A minibinder for a bacterial RecJ OB domain-containing protein

The starting design was a 69-residue minibinder, with two helices and a connecting loop laid against a largely helical surface of its target, a bacterial RecJ OB domain-containing protein. All structures and binding effects described here were computed predictions, with nothing measured.

Target sequence: MNSALDRLKNLTNKISSYERARKENLNLLQNLYKELGIDQKVEEFSELFNFKAINLSGASLLSENLGEIKKGKYLQILAIGYDKNAVIKSKNISLGYFGKAENVDTDLKNKIVEFIIRFRFEKSFITLEHYYGMLESFKDDV

Starting binder sequence: NSMSLAELLREYMEAVREHIEFLENMPEFPSSSSGSAERRAAYIADLKALYDVLEVLAREEEEEEEEEQ

A model of the two together, with the target as the first chain:
């Protein structure tokens, strides 16, 4: 049987074979989480993924000028929470403040940028898993 | 909570598209192991195939829903 659902399952299984790259990314992300002191703001590594997003102010995340500092701005990692009923209280949480962007050591700035990118990489896997799980729930509920 | 299967498939497609775009623009970090670029390229190819399969499923589901309603 060559149904589109069978093709979906086969592709999803094939994609999961990239598990080694995902695990490498998680290990490197966890090292940065500790090295950047974010573990003092978010007590458990897994709690990072409860945030809706983690953003960077003070430097570019665009591919064409990645990591380019914004003169006159401050380098800060900001987390955005989920919550319809308490949006104001958990909307923006500082995970790290590194001061004036032009004064931050280049090596430190590069690690900050890497942290954001590696977090978004894992978050993307989590999002795809969430959608696949919802799709499986539709099939099983028939 | 009342999302149809066709709507779910379309949302999943958008998440896949966003993931592909992210990976296409993701830099190679010095901390990455050797061969990471080749693995990323293969992964992107598989995600594009996934997107195409999801589009087929979404289109079929949309047509079926229209015929039944």

The binder's first helix ran along the target's I117 to F138, setting leucines and aromatic rings against a mostly hydrophobic face. The loop's serines hydrogen-bonded to the target's E24, E114 and R118. The second helix covered the target's A4 to Y18, where the binder's D46 formed a salt bridge with K14. Each round compared one binder mutation with the reference, the best design up to that point.

Round 1. The first mutation was M to Q at position 3, near the binder's N-terminus, where methionine only grazed the target's F138. On this prediction, it would make binding no different, and it was not kept. Glutamine grazed the same ring, suggesting that this position was too peripheral for polarity to matter. The binder's E11 also lost its hydrogen bond to the target's Y131, at no apparent cost.

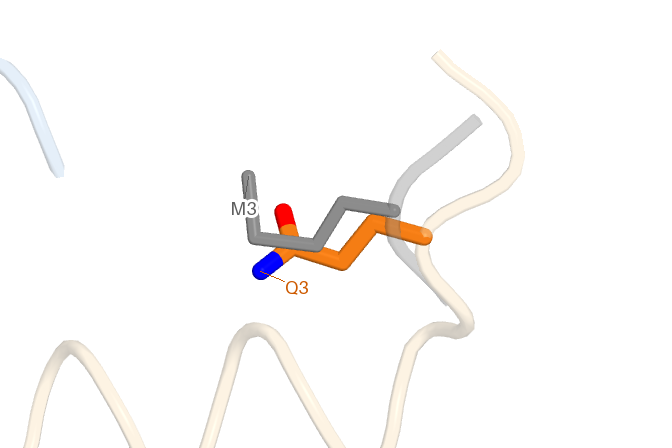
M to Q at position 3, with no target residue near enough to draw; close-ups show the old side chain in gray, the new in orange and target residues in blue. The close-ups each come from a single predicted structure, whose polar contacts are dashed; only those that persist from model to model count as bonds in the text.

Round 2. H to F at position 19 replaced a first-helix histidine that lay against the target's F121, S124 and L128 and hydrogen-bonded to S124. Introducing it increased the predicted affinity, and this design became the reference. Phenylalanine gave up the hydrogen bond and packed against S124, F125 and L128; this largely greasy patch probably suited a nonpolar ring better than a polar one. Elsewhere, the binder's R39 gained a salt bridge to the target's E24 while approaching the like-charged R20.

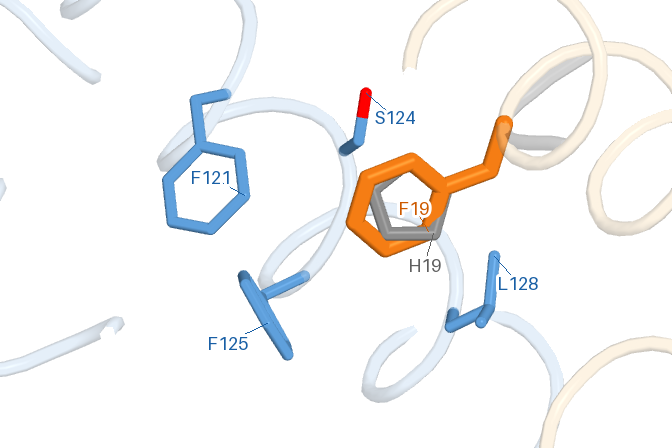
H to F at position 19, with the target's F121, S124, F125 and L128.

Round 3. S to T at position 4 altered a residue just before the first helix, in glancing contact with the target's F138. Against the reference, the computed outcome was a wash, so serine stayed. Threonine's extra methyl group made no closer contact, and the loss of the salt bridge from the binder's R39 to the target's E24 had no evident effect.

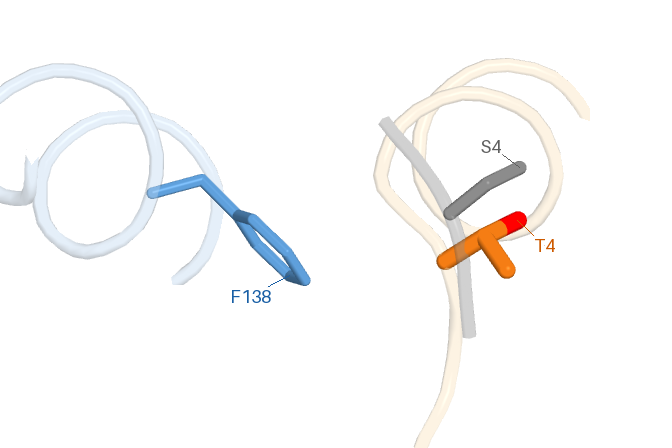
S to T at position 4, beside the target's F138.

Round 4. A to S at position 42 changed a second-helix residue with no steady hold on the target. The binder was predicted to bind about as well as before, and alanine was retained. Serine made no lasting contact either, its hydroxyl apparently finding no partner.

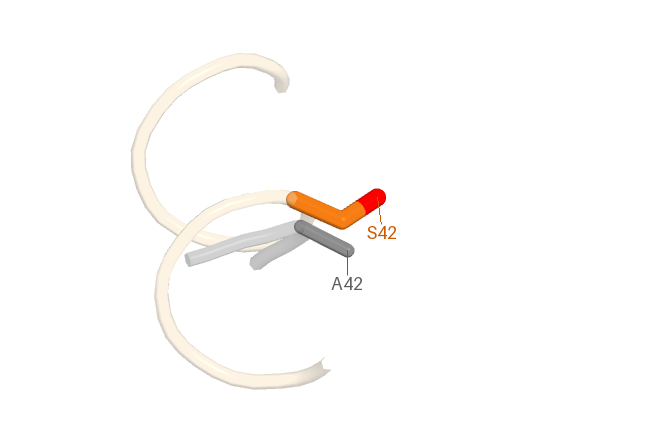
A to S at position 42, with no target residue close enough to show.

Round 5. F to S at position 19 removed the ring lying against the target's S124, F125 and L128. Predicted binding stayed level, and the reference kept phenylalanine. Serine only brushed S124 and L128, so the contacts did not explain the tie. Perhaps round 2 had owed as much to removing histidine as to adding phenylalanine.

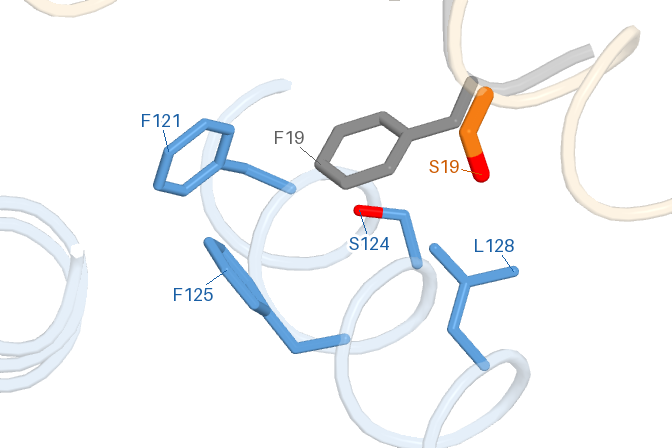
F to S at position 19, among the target's F121, S124, F125 and L128.

Round 6. Next came Y to L at position 43, in the second helix. This tyrosine had touched the target's I15, Y18 and F125 at the start but had no steady contact in the reference. On this prediction, the mutation would make binding stronger, and it was carried forward with F19. Leucine nestled among the target's I15, Y18, F121 and F125, and its backbone hydrogen-bonded to Y18. The binder's D46 and the backbone of A42 also gained hydrogen bonds to Y18, while its L50 reached the target's L11. The smaller, wholly nonpolar side chain probably fitted this hollow better and let the helix settle.

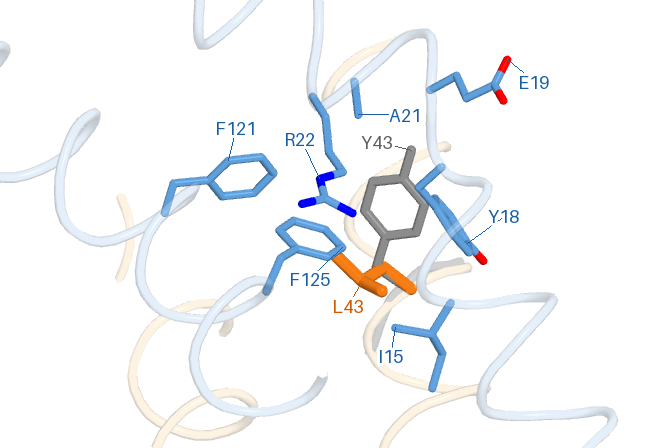
Y to L at position 43, with target residues including I15, Y18, F121 and F125.

Round 7. F to H at position 19 restored the original residue, now alongside L43, in place of the ring contacting the target's S124, F125 and L128. This decreased the modelled affinity and was discarded. Histidine touched S124 and L128 but missed F125 and made no hydrogen bond, and the binder's V16 slipped off L128. As in round 2, a polar ring seemed ill suited to these surroundings.

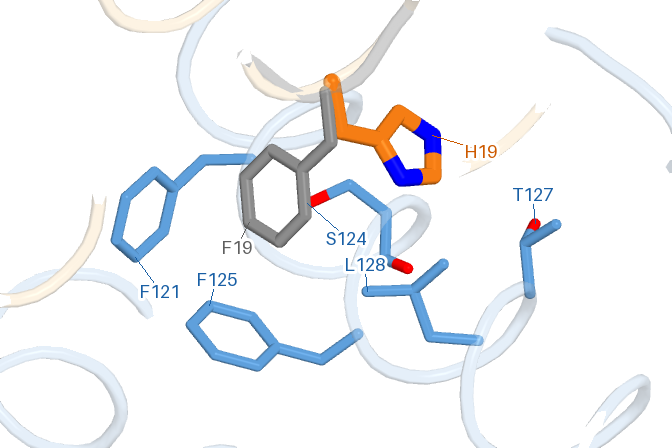
F to H at position 19, with the target's F121, S124, F125, T127 and L128.

Round 8. E to D at position 60 shortened a side chain late in the second helix that hydrogen-bonded to the target's N2. The predicted result was neither gain nor loss, and glutamate stayed. Aspartate made no steady contact, suggesting that this bond at the rim was worth little.

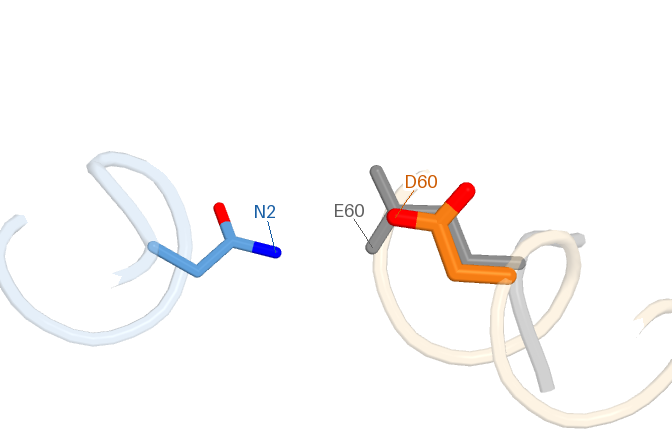
E to D at position 60, near the target's N2.

Round 9. L to F at position 47 enlarged a second-helix residue resting on the target's I15. The binder ended up with about the same predicted affinity, so the reference stood. The ring reached the target's F125 and L128 as well as I15, and the binder's F19 and R39 picked up the target's F121 and A21, respectively. However, the backbone hydrogen bonds to the target's Y18 disappeared, as did the contact of the binder's V16 with L128. These changes may have cancelled out.

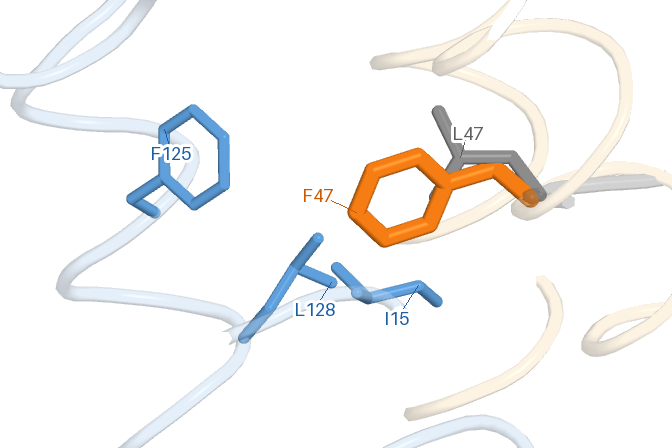
L to F at position 47, with the target's I15, F125 and L128.

Round 10. S to Y at position 31 replaced a loop serine that touched the target's L28 and hydrogen-bonded to E114 and R118. Predicted binding dropped, and the mutation was set aside. Tyrosine lost those contacts and lay against the target's F121, which the binder's M26 no longer touched. Hydrogen bonds from the binder's N25 and E60 to the target's S63 and N2 also went. The ring was probably too bulky for the serine's polar niche and dislodged the loop.

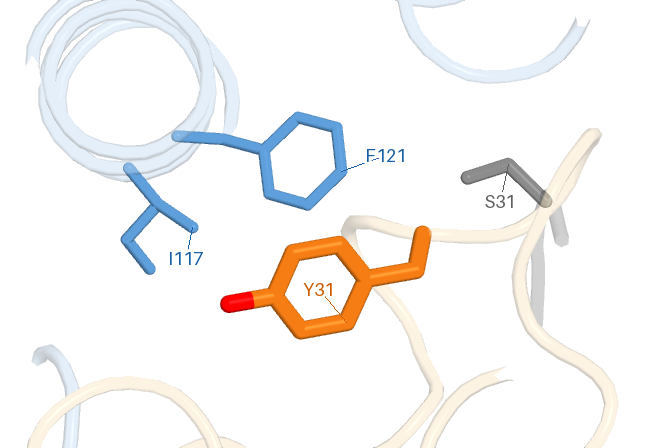
S to Y at position 31, with the old binder overlaid on the new pose and the target's I117 and F121 shown.

Round 11. S to N at position 4 revisited the serine that skimmed the target's F138. On this prediction, binding would be no different, and serine remained. Asparagine made the same marginal contact as threonine had, consistent with a position outside the interface proper.

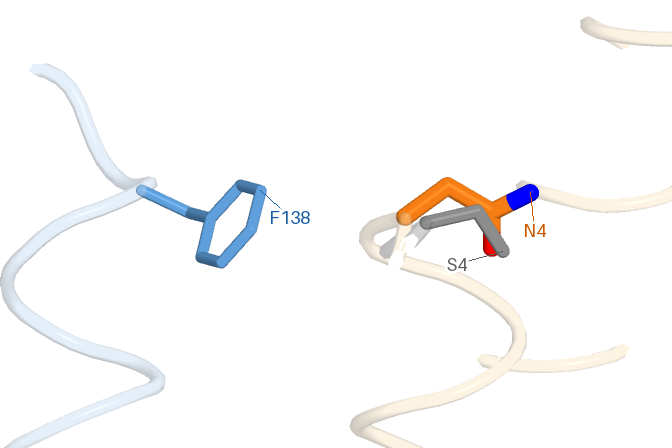
S to N at position 4, beside the target's F138.

Round 12. F to V at position 22 trimmed a first-helix residue packed against the target's I117, R120 and F121. Introducing it left the computed affinity essentially unchanged, and it was not adopted. Valine reached only R120, while the binder's P27 lost the target's I117 and its E60 lost the bond to N2. The contacts did not explain why so much could be spared.

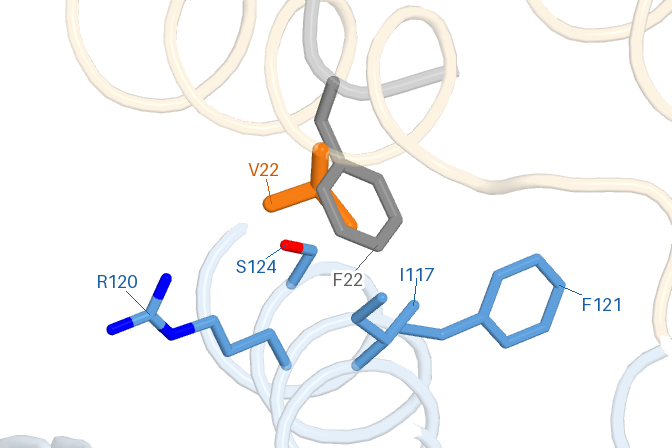
F to V at position 22, with the target's I117, R120, F121 and S124.

Round 13. A to I at position 42 enlarged an alanine that now touched the target's Y18 and hydrogen-bonded to it through the backbone. The predicted outcome was a wash, leaving the reference as it was. Isoleucine lost the packing but kept the hydrogen bond, which needs no particular side chain and may have been what counted. The binder's E60 again let go of the target's N2.

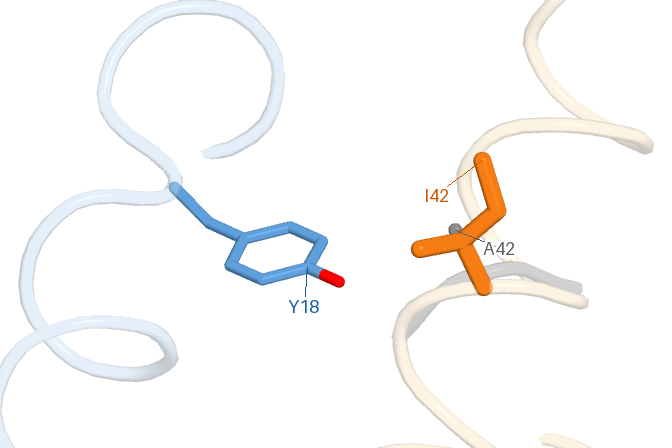
A to I at position 42, beside the target's Y18.

Round 14. V to A at position 53 shrank a second-helix residue contacting the target's A4, R7 and L8. The binder was expected to bind about as well as before, and valine was kept. Alanine touched only R7, and the binder's E60 lost its bond. The binder's L54 and L57, which also covered the target's L8 in the reference, may have made valine dispensable.

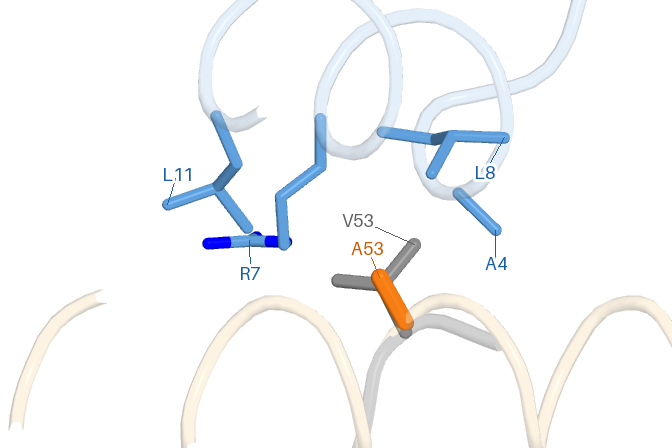
V to A at position 53, with the target's A4, R7, L8 and L11.

Round 15. Y to V at position 12 removed a first-helix ring lying against the target's L128, Y131 and Y132. Modelled binding stayed level, so tyrosine was retained. Valine packed against the target's Y131 and L135, though the binder's V16 and E60 lost contacts. A smaller hydrophobic side chain was apparently enough here.

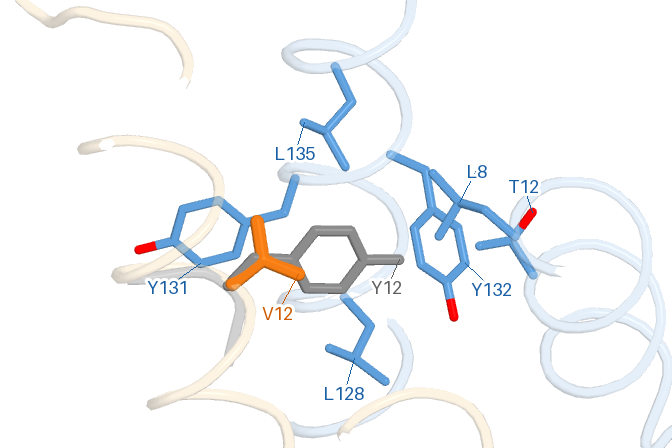
Y to V at position 12, with target residues including L128, Y131, Y132 and L135.

Round 16. F to Y at position 19 added a hydroxyl to the ring packed against the target's S124, F125 and L128. On this prediction, it would make binding weaker, and phenylalanine stayed. Tyrosine kept that packing and hydrogen-bonded to the backbone of the target's F121, but the binder's L43 lost its backbone bond to Y18 and its L50 left the target's L11. Accommodating the hydroxyl may have unseated the second helix. The site seemed to dislike polar groups on bulky side chains, with serine perhaps short enough to escape the penalty.

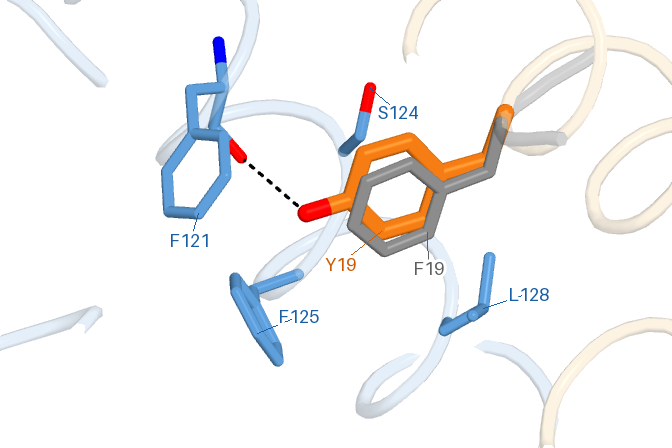
F to Y at position 19, with the target's F121, S124, F125 and L128.

Round 17. L to Y at position 50 enlarged a second-helix residue packed against the target's L11 and I15. It left the predicted affinity about where it was and was not taken up. Tyrosine kept those contacts, added the target's L8 and T12, and hydrogen-bonded to T12, while the binder's R39 moved clear of the target's R20. The contacts alone did not explain the absence of a gain.

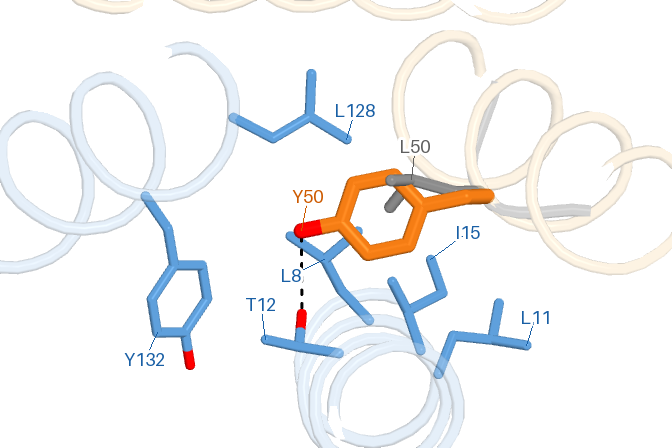
L to Y at position 50, with target residues including L8, L11, T12 and I15.

The best design was therefore that of round 6, carrying H to F at position 19 and Y to L at position 43. It was predicted to bind far better than the starting design.

Final binder sequence: NSMSLAELLREYMEAVREFIEFLENMPEFPSSSSGSAERRAALIADLKALYDVLEVLAREEEEEEEEEQ

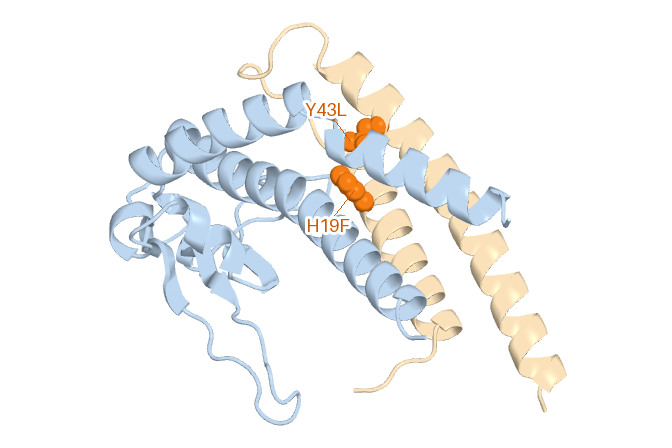
The final complex, with the target in pale blue, the binder in pale orange and the side chains that differ from the start as orange spheres.

For this target, the predictions favored nonpolar side chains around its I15, Y18, F121, F125 and L128: leucine at binder position 43 and phenylalanine at 19, although serine matched the latter before L43 was introduced. They also favored a small polar residue at binder position 31, where serine bonded to the target's E114 and R118. The binder's L5, L8, L9, L54 and L57 and its D46 salt bridge supported the modelled interface but were never varied. Binder positions 12, 22 and 53 tolerated smaller hydrophobic residues, 47 and 50 accepted aromatic rings without benefit, and 3, 4, 42 and 60 were indifferent to the substitutions tried. The choices to avoid, on these predictions, were histidine or tyrosine at 19 and tyrosine at 31 or 43.